# A nanobody against a putative MazF endoribonuclease

The surface covered by this binder is a patchwork of loops and short stretches of strand, where charged side chains lie among small nonpolar ones and exposed backbone. It belongs to the putative endoribonuclease MazF from Actinomycetes.

The target sequence: MNRGEIWTVAGGVYAGKPRPAVIVQDDLFDATRSVTVAPMTSALLDAPLMRIRIAGRDGRLSGLDHDSDVMIDKLTTVRRSNVHARVGRLTAEQVVEVERAMMAFLGLAR

The starting nanobody (VHH): EVQLVESGGGLVQAGGSLRLSCVASGITISGRFMAWYRQPPGNERDWVATIRRDNLQYADSVKGRFTVSRDNAKNTLYLQMNSLEPEDTATYYCWDMRDNIWGQGTLVTVSS

Predicted starting complex, target first:
Amino acid sequence: MNRGEIWTVAGGVYAGKPRPAVIVQDDLFDATRSVTVAPMTSALLDAPLMRIRIAGRDGRLSGLDHDSDVMIDKLTTVRRSNVHARVGRLTAEQVVEVERAMMAFLGLAR
Amino acid sequence: EVQLVESGGGLVQAGGSLRLSCVASGITISGRFMAWYRQPPGNERDWVATIRRDNLQYADSVKGRFTVSRDNAKNTLYLQMNSLEPEDTATYYCWDMRDNIWGQGTLVTVSS
Repeated sequence: MNRGEIWTVAGGVYAGKPRPAVIVQDDLFDATRSVTVAPMTSALLDAPLMRIRIAGRDGRLSGLDHDSDVMIDKLTTVRRSNVHARVGRLTAEQVVEVERAMMAFLGLAR
Repeated sequence: EVQLVESGGGLVQAGGSLRLSCVASGITISGRFMAWYRQPPGNERDWVATIRRDNLQYADSVKGRFTVSRDNAKNTLYLQMNSLEPEDTATYYCWDMRDNIWGQGTLVTVSS
């Protein structure tokens, strides 16, 4: 699994409700037992920098055939054993949008 | 109303085979991202297999033994389970990612 890919995550907070999530952890940290992800939701919210919209028309790459938001305000660390199936990936441009949003949300973009 | 209904579970000897079915209603399953999960007694649900179009993915513990498939005409998802082991004992659930819907589950018990 690599940064910018979308995978199903389960267990912990997702035990009864698995969902797609974007891998946001840098690939340099590929030996950790846990991985940091940004979950995705179809409960859309127009909130720039906290929600990054992935359009359903991008579904050949993302693997999602409907509009979804990447939830920047819900970054979560899950065990790698709870990252299950690959759904798809973001475009390079979308990865940059997610990176920029995380920097802003975490106060790192000064 | 979307429903998923699993069937085909039962008691089987180690080394045996079963085929589980998941019949969908209220949706058309063709092309959807769908999965099989299982819940061993006293444990959390574990991922088993996923299908989206022609893309198939399996948990390491079931690779080579289990096969997921789909019959679009019957709107049914299948899990063929071969070379069953006692650790495969669980309630098996199908899951539709788009609507986040589970079936009721079907119990598989593998005796040694």

Residues are numbered sequentially along each chain, not by an antibody scheme. Every structure here was predicted, and every binding outcome was computed from those structures rather than measured. Each variant was compared with the current lead, initially the starting nanobody, which could not be placed on the target with confidence.

## W95I and R98Y

The variant with W95I and R98Y, both in CDR3, was predicted to bind less strongly than the start. One substitution removed an aromatic ring, and the other traded a positive charge for one. Neither design had a reliable pose, so contacts could not explain the difference.

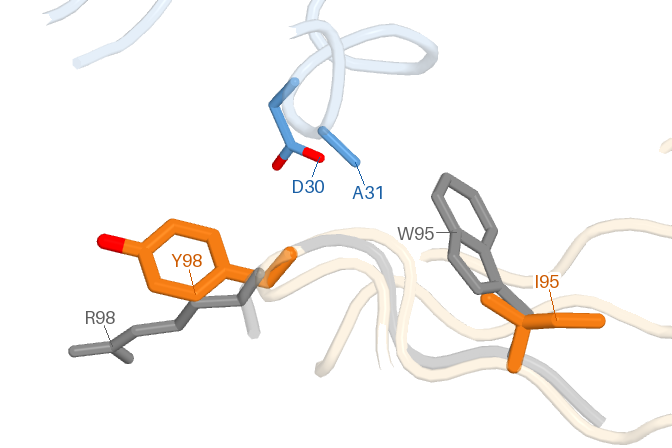
R98Y and W95I with the old binder laid onto the new pose, showing old side chains in gray, new ones in orange and target D30 and A31 in blue. Only one of the repeated predictions is pictured each time, with dashes for its possible hydrogen bonds; only those that persist from model to model count as bonds in the text.

## F33W and T50S

F33W in CDR1 and T50S in CDR2 rendered the binder less potent in the prediction. The first enlarged a ring and the second removed a methyl group. The pose remained uncertain, and neither could be blamed individually.

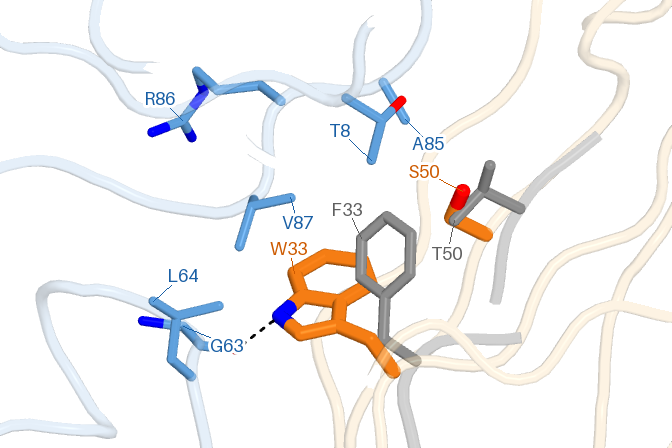
F33W and T50S with target T8, G63, L64, A85, R86 and V87.

## N100R

With N100R in CDR3, the complex was expected to form far more readily. A credible pose emerged, with the arginine lying against target K17 and R19. All three are positively charged, so the gain presumably came from something other than charge pairing, perhaps arginine's long reach and flat guanidinium group. This variant became the current lead.

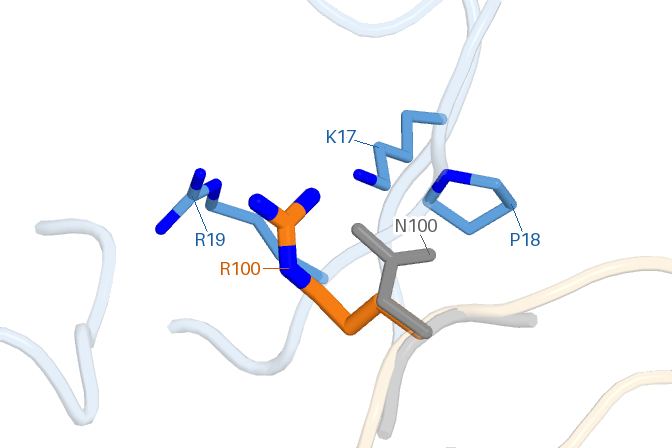
N100R with target K17, P18 and R19.

## R52N

The R52N variant was predicted to bind more strongly. In CDR2, the arginine had rested against target G63 and hydrogen-bonded to the backbone of G63 and V87, whereas asparagine only grazed them. Those losses do not explain an improvement, though a shorter, neutral side chain may have been easier to accommodate. R52N joined N100R in the current lead.

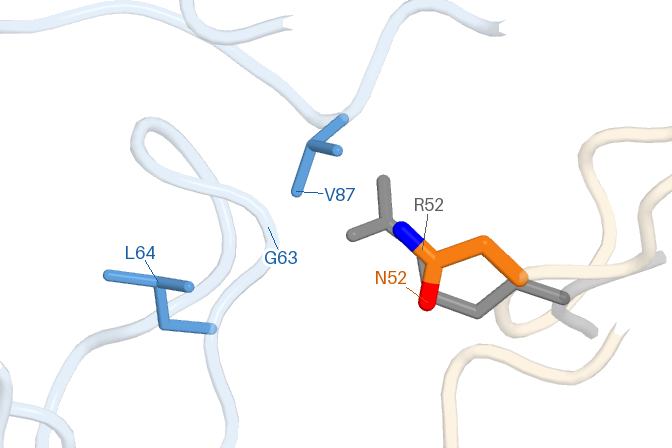
R52N with target G63, L64 and V87.

## G31D and W95M

G31D in CDR1 and W95M in CDR3 made the binder far less potent in the model, and the pose became unreliable. Binder G31 had made no lasting contact, while W95 had lain against target T8 and P18. Aromatic rings sit well against proline, and flexible methionine may have been a poor replacement, but this pair alone could not separate the two effects.

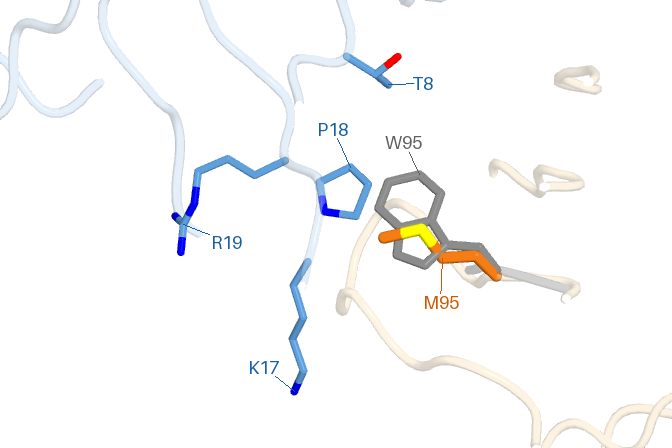
W95M with target T8, K17, P18 and R19, the variant laid onto the earlier design's pose.

## Q57K and R98G

After Q57K and R98G, the complex was predicted to form far less readily. Q57, in CDR2, had touched target A85 and R86 and hydrogen-bonded to the R86 backbone, while binder R98 had leaned on target H66. The variant had no dependable pose. Lysine may have brought unwelcome charge near R86, or glycine may have loosened CDR3 and left H66 uncovered.

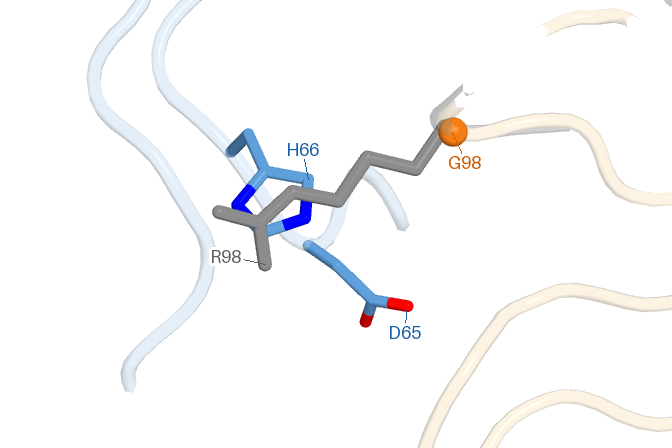
R98G with target D65 and H66.

## F33L

The F33L variant was expected to bind far less strongly. Phenylalanine had reached both T8 and V87 on the target's strands, but leucine reached only V87. Binder N52 gained a hydrogen bond to the V87 backbone, which did not make up the difference. In this background, the smaller side chain apparently left too little cover over T8.

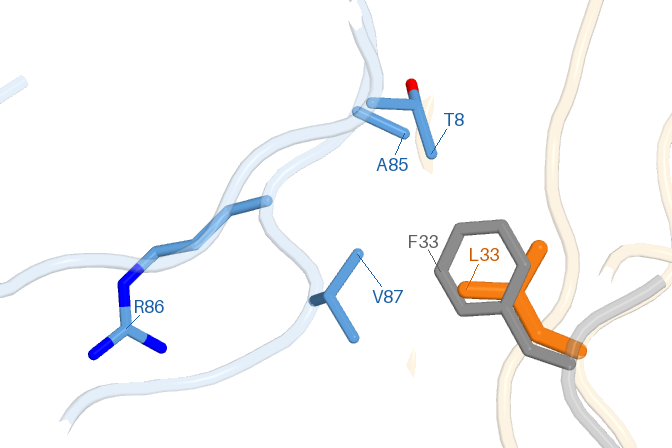
F33L with target T8, A85, R86 and V87.

## N52L and Q57F

N52L and Q57F, both in CDR2, left the binder far less potent by prediction, with no trustworthy pose. Two polar amides became hydrophobic side chains, giving up light contact with target G63 and V87 and the hold on A85 and R86. Neither replacement side chain can hydrogen-bond to the target's backbone, a plausible cost, although their separate shares were unknown.

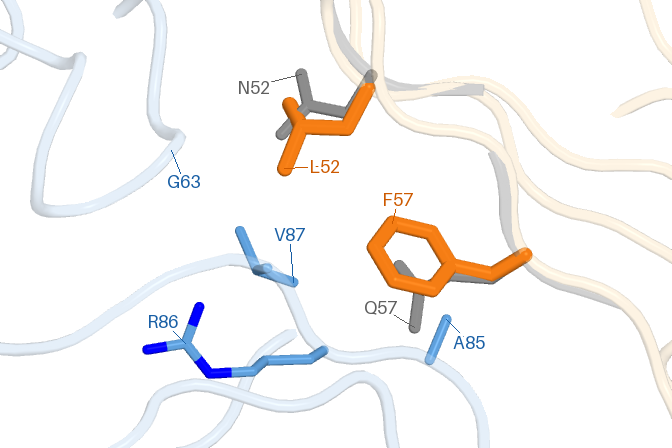
Q57F and N52L with target G63, A85, R86 and V87, the variant laid onto the earlier design's pose.

## R53S and R98T

With R53S in CDR2 and R98T in CDR3, the modelled complex formed far less readily. Serine lost the arginine's faint contact with target R60. Threonine kept the contact with target H66, and also touched and hydrogen-bonded to D65. The contacts therefore offered little explanation, though removing two positive charges around an acidic residue may have mattered.

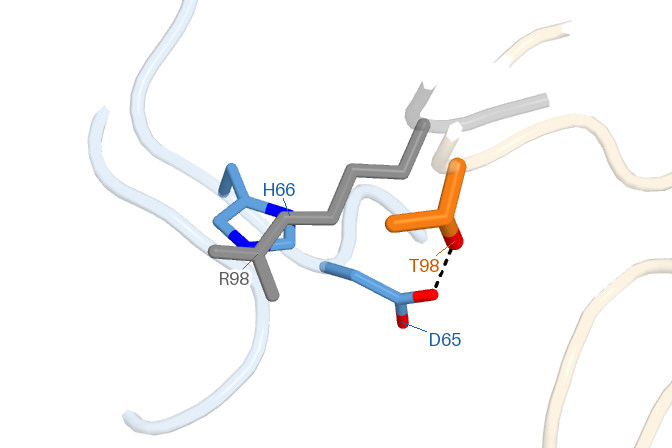
R98T with target D65 and H66.

## M97F

The M97F variant was predicted to bind less strongly. In CDR3, methionine had covered target P20 and V87, while phenylalanine turned to T8, P18 and R19. Binder W95 exchanged T8 for K17, and N52 gained a hydrogen bond to the target's G63 backbone. With binder F33 also beside T8, the new ring may have crowded that spot.

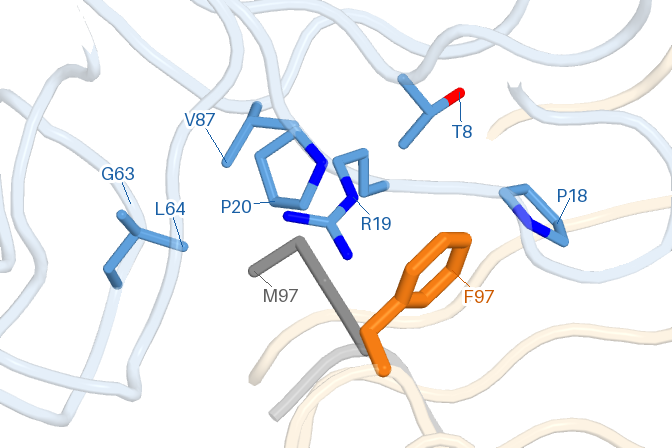
M97F with target T8, P18, R19, P20, G63, L64 and V87.

## F33E and R100K

F33E and R100K rendered the binder far less potent in the calculation, and its placement became uncertain. Glutamate put a charge where a ring had covered target T8 and V87. Lysine kept the charge of R100 but lacked its guanidinium, and in the lead that arginine lay along target K17 and R19 and hydrogen-bonded to the K17 backbone. Either substitution could have been responsible.

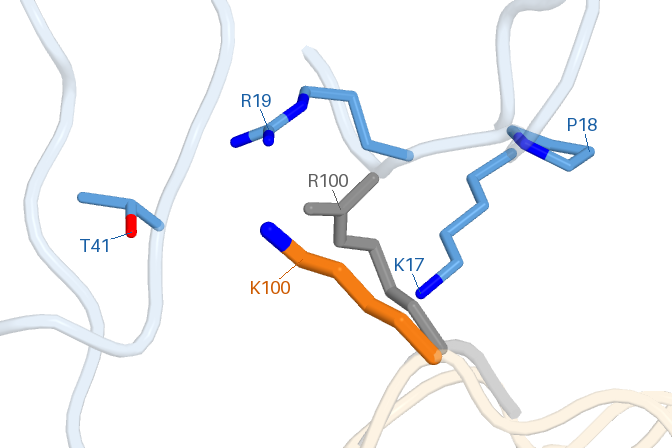
R100K with target K17, P18, R19 and T41, the variant laid onto the earlier design's pose.

## D99E

With D99E in CDR3, the complex was expected to form about as readily. Neither acid made lasting contact with the target, so an extra methylene seemed to matter little. The current lead kept D99.

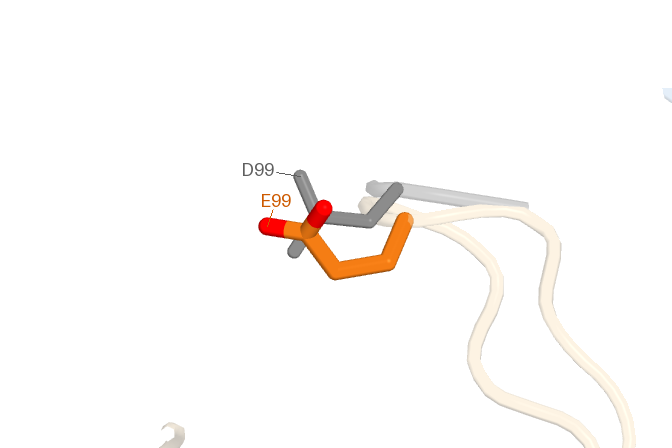
D99E, with no target residue close enough to be drawn.

## R98L

The R98L variant was computed to bind far less strongly. The arginine had rested on target H66, and with leucine the binder could no longer be placed reliably. This substitution isolated position 98 and suggested that hydrophobic bulk could not replace a long, positive side chain beside the D65 and H66 loop. That reading also fitted the earlier pairs containing tyrosine, glycine or threonine there.

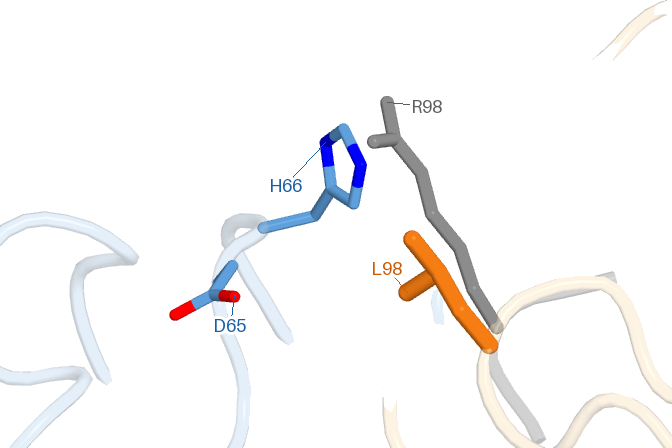
R98L with target D65 and H66.

## R100D

R100D made the binder far less potent in the prediction. Aspartate might seem the natural partner for target K17 and R19, yet it only brushed K17, losing the arginine's close fit and backbone hydrogen bond. Framework residue W102 also lost its hydrogen bond to the target's G16 backbone. Reach and shape appeared to count for more than opposite charge.

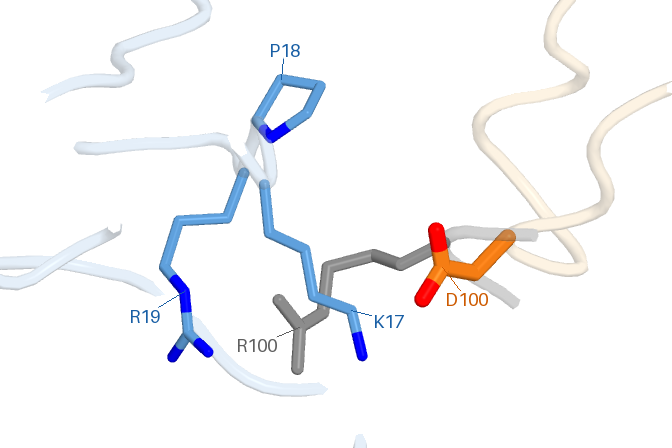
R100D with target K17, P18 and R19.

## G31L

With G31L, the complex was computed to form about as readily. Where glycine had made no steady contact, leucine skimmed target D65, and binder R32 gained a salt bridge to that residue. These additions brought no clear benefit, and the current lead was unchanged.

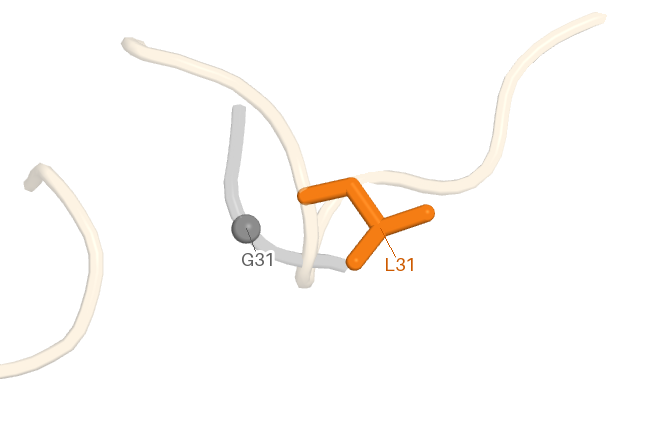
G31L, with no target residue close enough to be drawn.

## G31D

The G31D variant was predicted to bind about as strongly. Aspartate made only a glancing contact with target D65, and the lead kept its glycine. Since G31D was tolerated alone, the large loss when it accompanied W95M most likely came from removing the tryptophan.

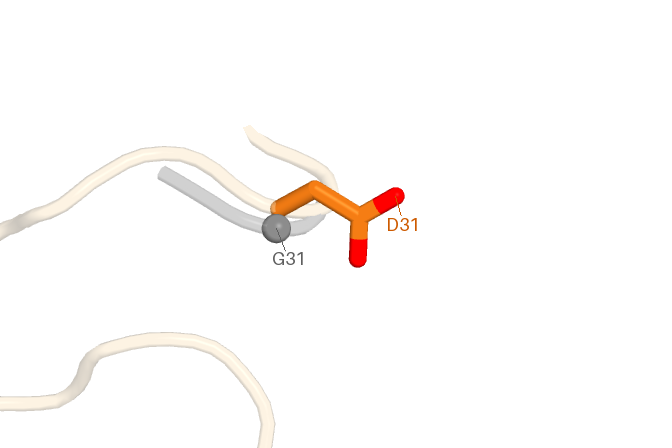
G31D, with no target residue close enough to be drawn.

## R100Q

R100Q rendered the binder less potent in the model. Glutamine lightly touched target P18, R19 and P20, without the arginine's close contacts or its hydrogen bond to the K17 backbone. It fared less badly than aspartate, consistent with a need for length, but removing the like charge did not compensate.

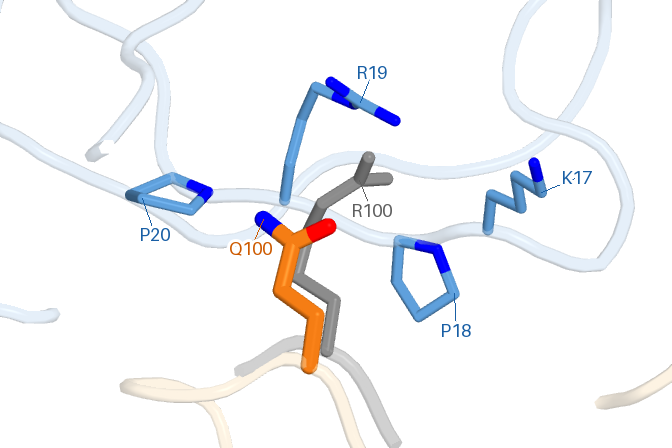
R100Q with target K17, P18, R19 and P20.

## F33L and M97F

With F33L and M97F together, the complex was predicted to form far more readily, although each had been unfavorable alone. L33 gave up target T8 and kept V87, while F97 left P20 and V87 for T8, P18 and R19. Binder W95 moved from T8 to K17 and hydrogen-bonded to the P18 backbone. N52 gained a hydrogen bond to the G63 backbone, and Q57 stopped resting against R86.

The likely explanation is complementary size: leucine made room for the new ring, which covered the T8 surface that leucine could not reach. Both substitutions were carried forward.

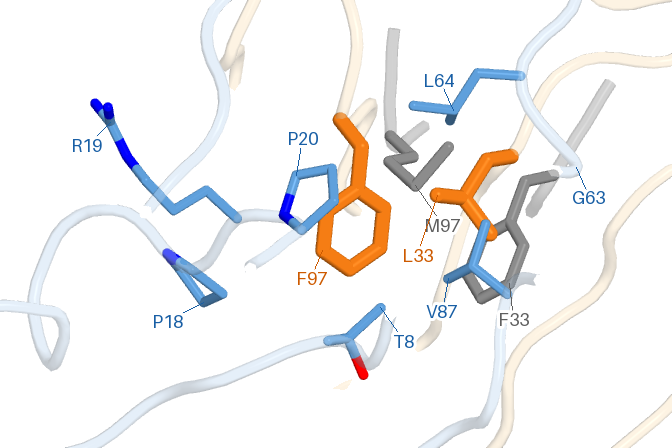
M97F and F33L with target T8, P18, R19, P20, G63, L64 and V87.

## What this target wants from a binder

The best design carried F33L, R52N, M97F and N100R. It had a confidently modelled interface and was predicted to bind far more strongly than the start.

Its sequence: EVQLVESGGGLVQAGGSLRLSCVASGITISGRLMAWYRQPPGNERDWVATINRDNLQYADSVKGRFTVSRDNAKNTLYLQMNSLEPEDTATYYCWDFRDRIWGQGTLVTVSS

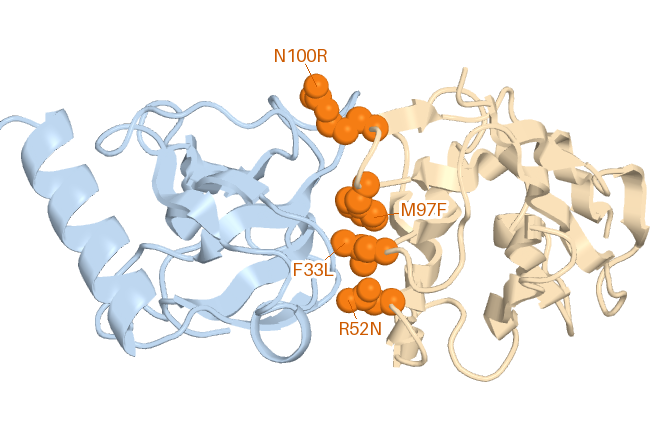
The whole final complex, with the target pale blue, the binder pale orange and side chains that differ from the start as orange spheres.

The predictions favored aromatic cover for the target's G16 to R19 stretch. Binder Y37, W95, F97 and W102 gathered around P18, and both tryptophans hydrogen-bonded to the target's backbone. Positions 33 and 97 were best chosen together, with leucine over V87 and phenylalanine over T8. Having phenylalanine at both positions, or at neither, fared worse.

They also favored arginine at binder position 100, against target R19, and at 98, where it rested on H66 while its backbone hydrogen-bonded to S42. In CDR2, R53 formed a salt bridge with target D65, and the amides N52 and Q57 bonded to the backbone of G63 and R86. Binder W47 and T50 covered A85, with W47 also reaching H84. Positions 31 and 99 tolerated the substitutions tried there alone.

The predictions argued against shorter polar or acidic residues at 100, leucine at 98, losing the ring at 95, and making both CDR2 amides hydrophobic. On this surface, they favored side chains that fitted together and reached the target's backbone over simple charge matching.